Side chain replacements in a nanobody against a Herbidospora protein

The target is a glyoxalase/bleomycin resistance/dioxygenase family protein from Herbidospora.

Target sequence: MAHRSRLHAVSIDVPPDVHDRELAFWQGAVGREMPRLSAFPDFHRTTPPGAGISFIMQRLGEGAPGVHVDIHTDDLDAEVARLEGLGAVRETFTDNGWWIMRDPAGLRFCVLEDPPGTFGDDDSTLWE

Starting nanobody, numbered sequentially along the chain: QWQLVESGGGLVQAGGSLRLSCTASGFTVSKYLMGWYRQTAGNEREWVAFIFRKGPTRYADSVKGRFTISRDNAKNTVYLQMNSLKPEDTAVYYCAAEGPFDDFPPHWGQGTPVTVSS

Computed backbone of the complex, before any changes:
């Protein structure tokens, strides 16, 4: 059951009342516009030069500001099982088709499945 | 090895309807975020609609209430029902299999042209 995964993105998660100021701050801090994704209107995103990672802002419906990471994989079930073996627990399978999980410290992170063929030796880890 | 083949485009009068189809081979459409985009000459592709892995749908504001995306898992096919067509809907329509964000290259079909005459 070989599969691949990578640490793909960092997301700044903010509730509505601070969202616009936080977006302006982070666009200034990274030096790039972070356009809103028309198909995913709660999200803004950029890929900073040389970073090798996506930088995301997510509008929360409620809650405190936070940060989470996204893991992307070519086999969602296998990657979730692998992470559970390391001590993560599943929390929610979202309508968008990805898992929200908690690490052993209780920190939230997401696991998303991408199409096969978008992973290679130089940008992902092969798990046996 | 992944292929998406669009069909169903053509010439239609304003106010008319068309149903576009997108049949996939090499992968299962229900495992991925599937979408429709459209493009006019000299412009970037414009997002039209998504159908998510769990079934929810989303639409661009310009097509809400007129277009419906759907999926037939037995036929491995995604549809775009386009009603109340307007001349501004004239474009080449593309099916896409996507990741959740723009930074992934979508897997595109070849496109099917739609012309809406006044």
């Amino acid at each position: 059951m070989a599969h691949r995964s990578r640490l793909h993105a960092v997301s700044i998660d903010v509730p509505p009342d601070v969202h616009d100021r936080e977006l302006a701050f982070w666009q200034g801090a990274v030096g790039r516009e972070m356009p809103r994704l028309s198909a995913f209107p709660d999200f803004h995103r950029t890929t900073p030069p040389g970073a090798g990672i996506s930088f995301i802002m997510q509008r929360l419906g409620e809650g405190a500001p936070g940060v989470h990471v996204d893991i992307h994989t070519d086999d969602l079930d296998a990657e979730v099982a692998r992470l559970e073996g390391l001590g993560a627990v599943r929390e929610t399978f979202t309508d968008n088709g990805w898992w929200i999980m908690r690490d052993p410290a209780g920190l939230r992170f997401c696991v998303l499945e991408d199409p096969p063929g978008t992973f290679g030796d130089d940008d992902s880890t092969l798990w046996e | 090895q992944w292929q998406l083949v669009e069909s169903g485009g053509g010439l239609v009068q304003a106010g008319g309807s068309l149903r576009l189809s997108c049949t996939a081979s090499g992968f299962t459409v229900s495992k991925y975020l599937m979408g429709w985009y459209r493009q006019t000459a000299g412009n970037e592709r414009e997002w039209v609609a998504f159908i998510f892995r769990k079934g929810p749908t989303r639409y661009a504001d310009s097509v809400k209430g007129r277009f419906t995306i759907s999926r037939d898992n037995a036929k491995n096919t995604v549809y775009l029902q386009m009603n109340s067509l307007k001349p501004e809907d004239t474009a080449v329509y593309y099916c896409a299999a996507e990741g959740p964000f723009d930074d992934f290259p979508p897997h595109w079909g070849q496109g099917t042209p739609v012309t809406v005459s006044s």

All structures and binding effects here are model predictions, and experiments might show something different.

The first mutant changes P to N at position 100 and D to Y at position 102, both in the binder's CDR3 loop. The pair appears to have no effect on predicted binding. N100 keeps proline's contacts with target W98 and L112 and adds a hydrogen bond to the E113 backbone. Y102 reaches target A39 and makes a backbone hydrogen bond to R45, which aspartate only grazed. Binder W47 and F50, however, lose target A39 and F40 respectively, perhaps cancelling the gains. The starting design remains the current lead.

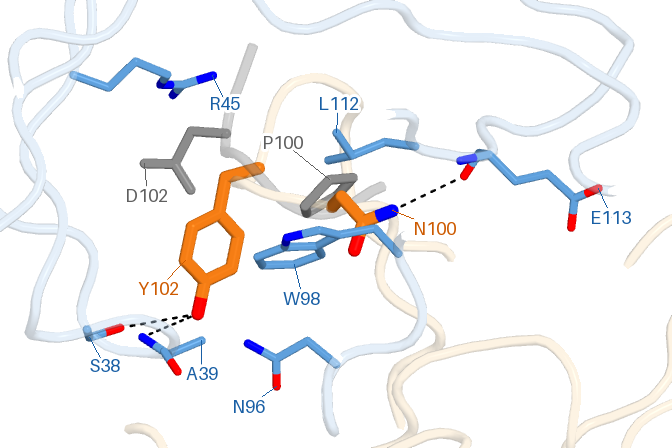
P to N at position 100 and D to Y at position 102, with old side chains gray, new ones orange, and target residues including A39, R45 and W98 blue. Dashes in these pictures mark polar contacts in a single prediction; the description keeps to bonds found in a majority of the models.

Next come P to A at position 100 and F to L at position 101. This variant's predicted binding parallels the current lead, so neither is kept. The original residues cover a largely hydrophobic target patch that includes F43, W98 and L112. The mutant cannot be placed reliably, leaving its contacts unknown.

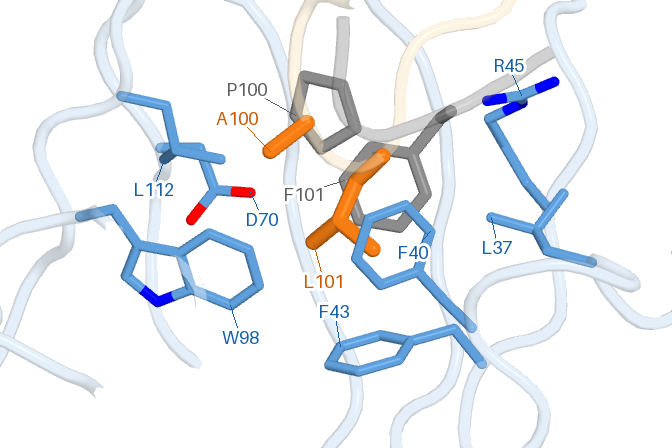
P to A at position 100 and F to L at position 101, with target F40, F43, W98 and L112.

A note on F to H at position 52, in CDR2, with D to Y at position 103, in CDR3: predicted binding goes down. In the current lead, F52 rests against target F40 and N96, while D103 forms a salt bridge with target R45 and hydrogen bonds to T47 and S54. Losing either the hydrophobic ring or the negative charge could hurt, but the mutant's pose is uncertain and the two effects cannot be separated.

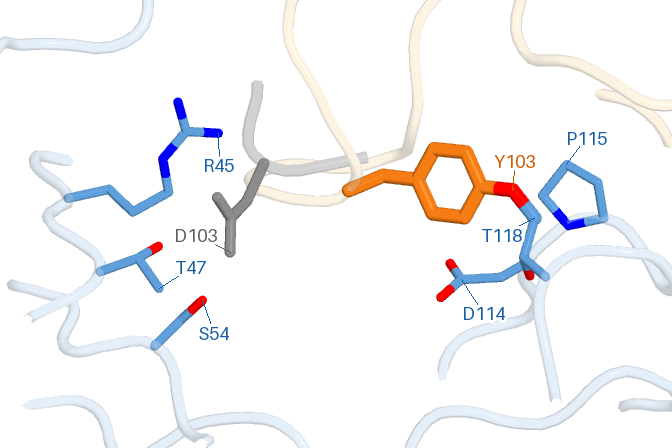
D to Y at position 103, with target R45, T47 and S54.

Changing E to L at position 98 and D to T at position 102 appears to improve predicted binding. Direct contacts explain little: E98 had no steady partner and L98 only brushes target P115, while T102 gives up aspartate's faint contacts with target L37 and R45. Elsewhere, binder K31 gains a salt bridge to target E113. Removing negative charge from CDR3 may suit a site containing E113 and D114, though neither replacement can take the credit alone. Both enter the current lead.

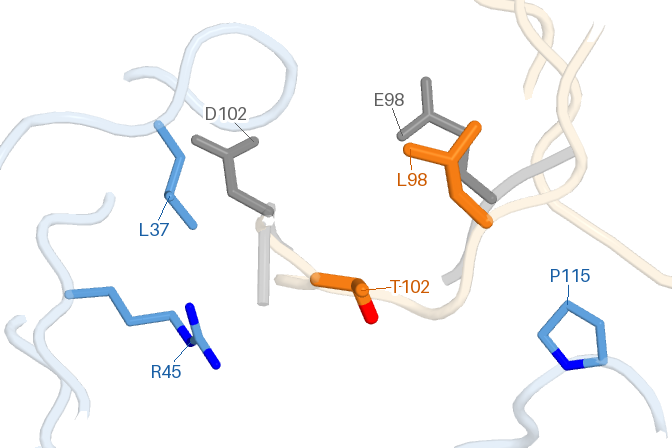
E to L at position 98 and D to T at position 102, with target L37, R45 and P115.

With A to I at position 97, at the base of CDR3, modelled binding matches the current lead. Both side chains touch target P115, so the extra bulk finds no new partner, and binder D103 loses its salt bridge to target R45. Alanine stays.

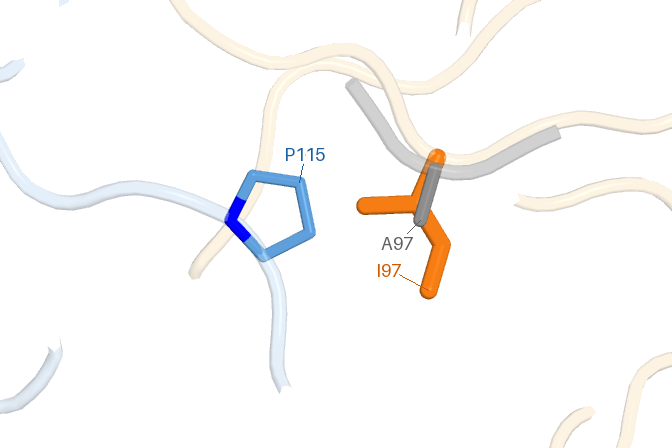
A to I at position 97, with target P115.

For K to G at position 31, in CDR1, together with F to Y at position 101, predicted binding goes down. Glycine cannot make lysine's salt bridge to target E113, and tyrosine adds a hydroxyl to a ring surrounded by target L37, F40, F43, I56, W98 and L112. Burying a polar group there could be costly, but with no dependable pose and two replacements at once, the cause stays open.

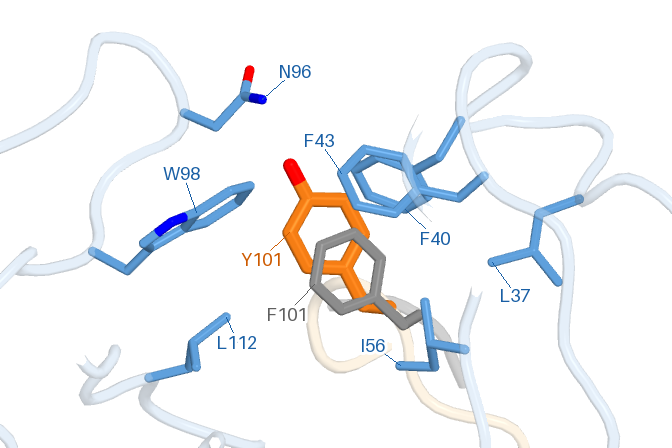
F to Y at position 101, with target L37, F40, F43 and W98.

Replacing K with R at position 54, in CDR2, appears to leave predicted binding unchanged. Lysine lies against target F93 and forms a salt bridge with D95. Arginine trades that bridge for hydrogen bonds to the target backbone at F93 and T94, plus contact with G97. The trade seems even, and the current lead keeps lysine.

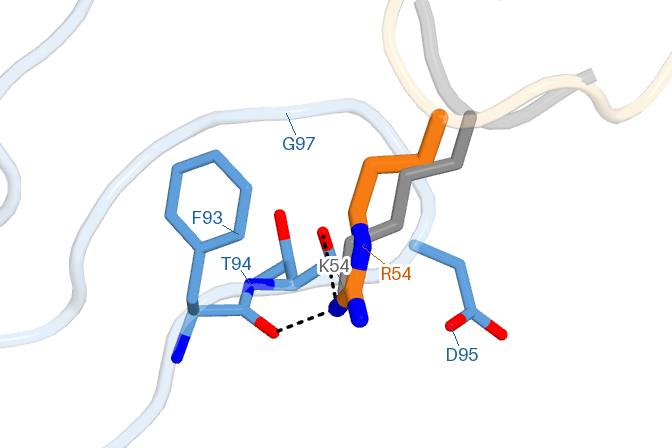
K to R at position 54, with target F93, T94, D95 and G97.

With F to L at position 101 on its own, predicted binding far outperforms the current lead. Leucine gives up target L37 and I56 but keeps F40, F43, W98, L112 and the backbone hydrogen bond to R45. Binder T102 gains its own backbone bond to R45, binder W47 regains target A39, and binder R58 bonds to target N96. A smaller side chain that is still hydrophobic may let the neighboring residues settle more closely. L101 joins the current lead.

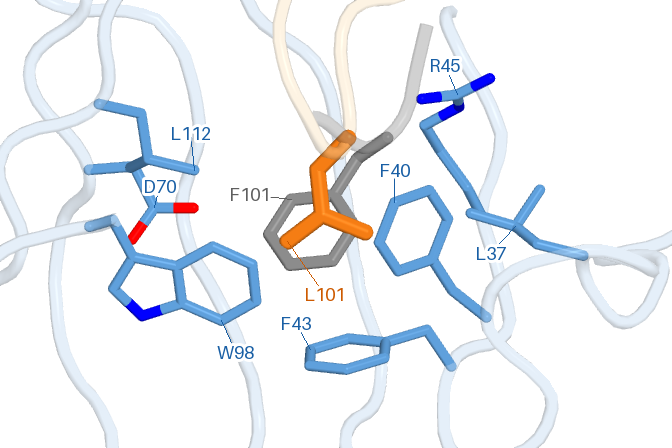
F to L at position 101, with target F40, F43, R45, W98 and L112.

A note on P to A at position 100, now made alone: predicted binding goes down sharply. Alanine keeps target W98 and L112 and adds a backbone hydrogen bond to D114, but loses F40. The contacts that arrived with L101 also disappear. Proline's rigid ring may support that arrangement, although asparagine was tolerated earlier in a different loop sequence. Opposing effects could explain why A100 and L101 together came out even.

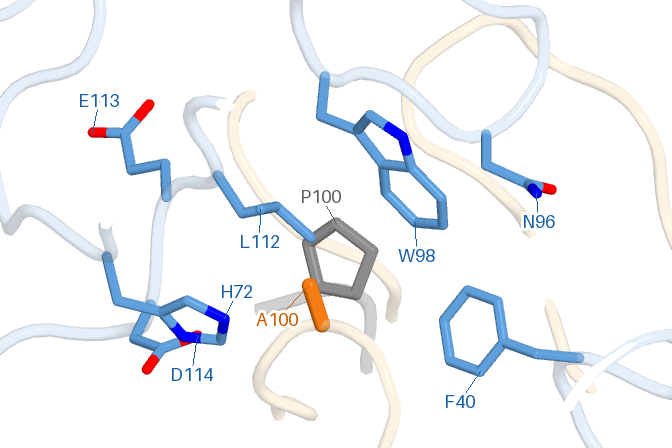
P to A at position 100, with target F40, W98, L112 and D114.

Changing R to L at position 53, in CDR2, appears to impair predicted binding. Arginine lies against target F93 and pairs its positive charge with E113, whereas leucine contacts only G97. Binder K31 takes up a salt bridge with E113, but that apparently does not make up the loss.

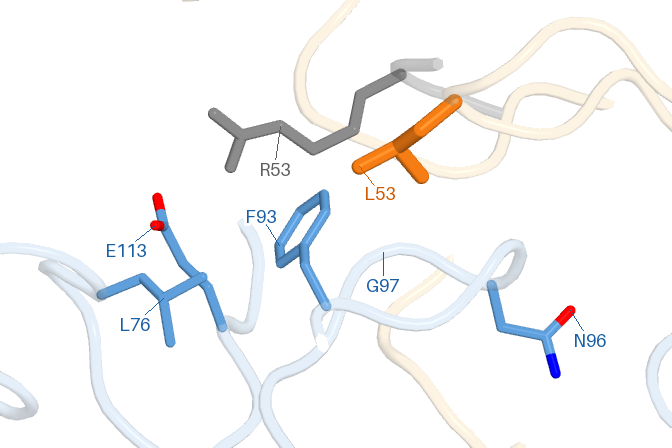
R to L at position 53, with target F93, G97 and E113.

The variant with K to G at position 54 outperforms the current lead in predicted binding. Glycine gives up the contact with target F93 and the salt bridge to D95, and only skims D95 and N96. Its neighbors gain, however: binder R53 now meets target G97, P56 meets target D95, and R58 meets target P41 while releasing N96. Glycine's backbone freedom may let CDR2 sit better than lysine or arginine allows. G54 is carried forward.

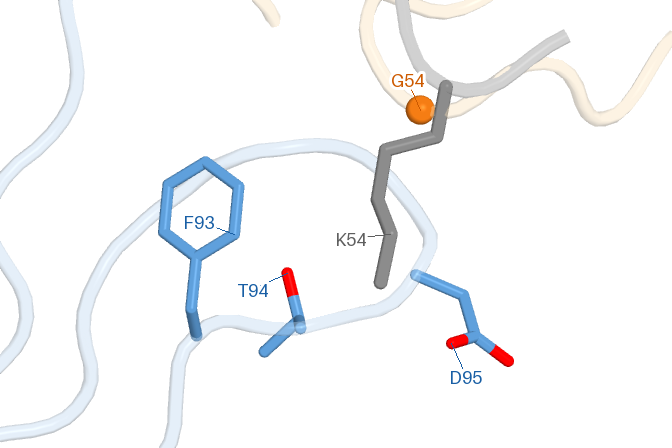
K to G at position 54, with target F93, T94 and D95.

When P to A at position 100 is made with G54 in place, predicted binding drops steeply. Alanine again loses target F40 while keeping W98 and L112 and bonding through its backbone to D114. Binder F50 also comes off F40. The repeat suggests that the added hydrogen bond is a poor substitute for proline's shape.

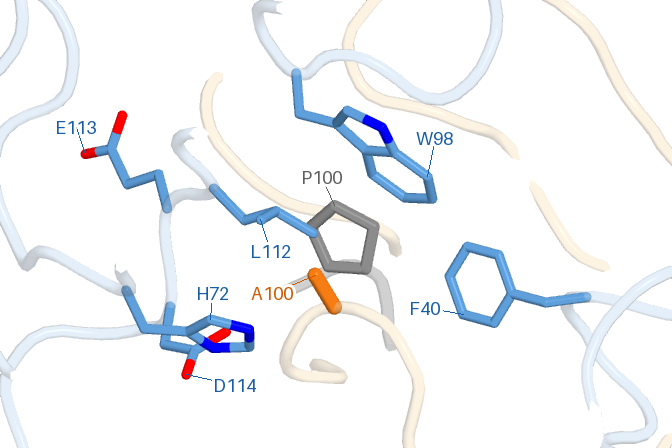
P to A at position 100, with target F40, H72, W98 and D114.

Replacing R with Q at position 53 appears to impair predicted binding severely. Glutamine is polar but shorter and uncharged. It only grazes target N96 and G97, where arginine lay against F93 and G97 and formed a salt bridge to E113. Binder R58 also loses its bond to the backbone of target A39. Polarity alone seems insufficient here.

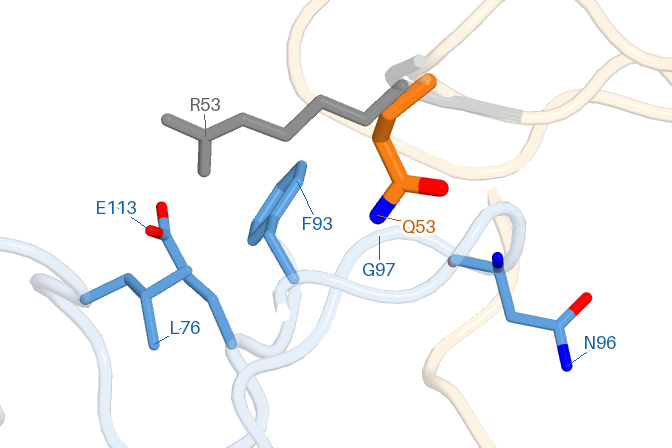
R to Q at position 53, with target F93, N96, G97 and E113.

With R to V at position 53, modelled binding falls far short of the current lead. Valine sits against target N96 and G97 but loses F93 and cannot pair with E113. The whole binder shifts, and its F50 and P100 part from target F40, suggesting that arginine helps to position more than its own loop.

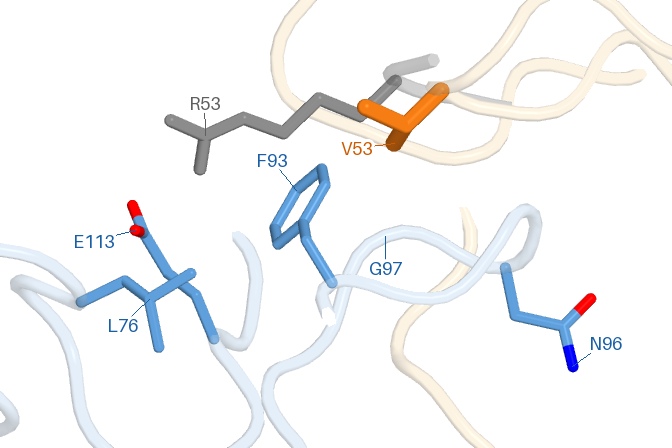
R to V at position 53, with target F93, N96, G97 and E113.

A note on L to V at position 33, in CDR1, with R to I at position 58, in CDR2: predicted binding goes far down. V33 still touches target F40, as leucine did. I58 loses arginine's hydrogen bond to the backbone of target A39 and its contact with P41, and the binder moves on the target. Isoleucine's inability to donate a side chain hydrogen bond is a plausible cause, but the shorter residue at 33 may contribute.

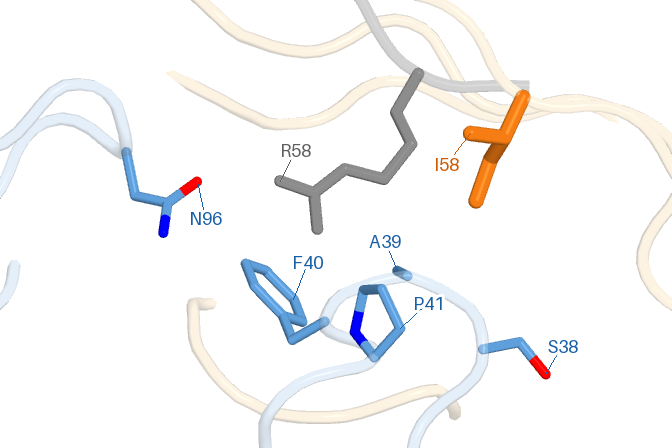
R to I at position 58, with target S38, A39 and P41.

Changing G to A at position 99, in CDR3, appears to weaken predicted binding. Glycine lightly touches target E113, D114 and P115, while alanine rests against D114. Binder W47, F50 and R53 lose target A39, F40 and F93 respectively, so even a methyl group here may nudge other parts of the interface away.

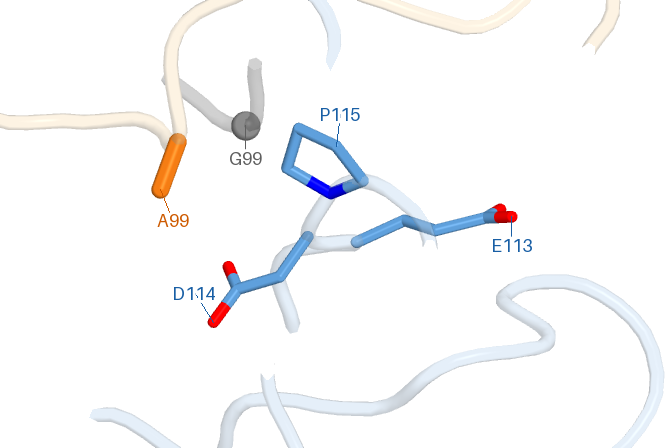
G to A at position 99, with target E113, D114 and P115.

The variant with R to A at position 53 greatly underperforms the current lead in predicted binding. Alanine keeps only a faint contact with target G97, losing F93 and the E113 salt bridge. Binder K31 again pairs with E113 without rescuing the result. Taken with leucine, glutamine and valine, this points to a need for arginine's combination of reach and charge.

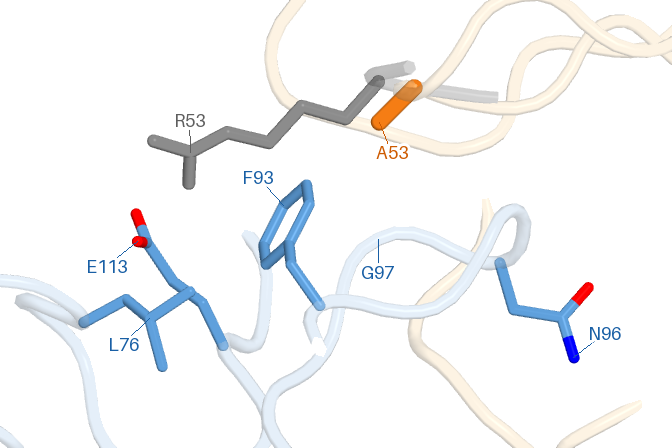
R to A at position 53, with target F93, G97 and E113.

For P to E at position 56, in CDR2, predicted binding goes down by a wide margin. Proline rests on target D95, whereas glutamate finds no steady partner, and binder F52 loses target N96. Repulsion from D95, the loss of proline's hold on the loop's shape, or both could be responsible.

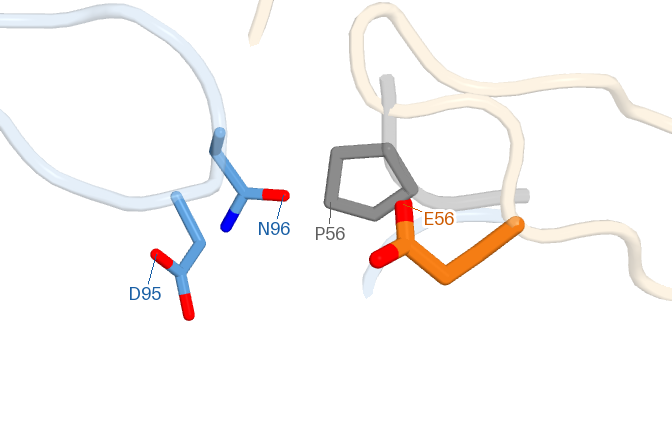
P to E at position 56, with target D95 and N96.

The best design overall carries K to G at position 54, E to L at position 98, F to L at position 101 and D to T at position 102. Its predicted binding is far better than the starting design's, and its interface is modelled with confidence.

Final sequence: QWQLVESGGGLVQAGGSLRLSCTASGFTVSKYLMGWYRQTAGNEREWVAFIFRGGPTRYADSVKGRFTISRDNAKNTVYLQMNSLKPEDTAVYYCAALGPLTDFPPHWGQGTPVTVSS

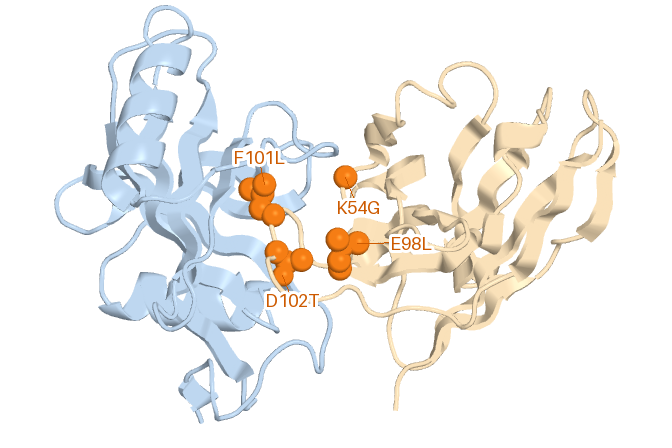
The final complex, with the target pale blue, the binder pale orange, and side chains that differ from the start as orange spheres.

Against this target, the predictions favor compact hydrophobic side chains on the patch formed by F40, F43, W98 and L112. That means proline at binder position 100 and leucine in preference to phenylalanine at 101, with binder L33, F50 and F52 also gathered around target F40. Nearby, framework W47 covers target A39, a contact that many mutants with weaker predicted binding lose.

Around that patch, they favor well placed charges and hydrogen bonds. The clearest case is arginine at 53, reaching target F93 and E113. Binder R58 bonds to the backbone of target A39, and binder D103 engages target R45, T47 and S54, though both were replaced only alongside another residue. Uncharged residues at 98 and 102 are favored as a pair. Binder Y32, F104 and H107 add ring contacts along the target's E113 to F119 stretch, but their importance is untested.

The predictions also favor residues that shape the loops: glycine at 54 and 99, and proline at 56. They argue against a shorter, neutral residue at 53, alanine at 99 or 100, and glutamate at 56 beside target D95. A salt bridge is not always worth keeping, as position 54 shows, so each replacement is best judged by what happens across the whole interface.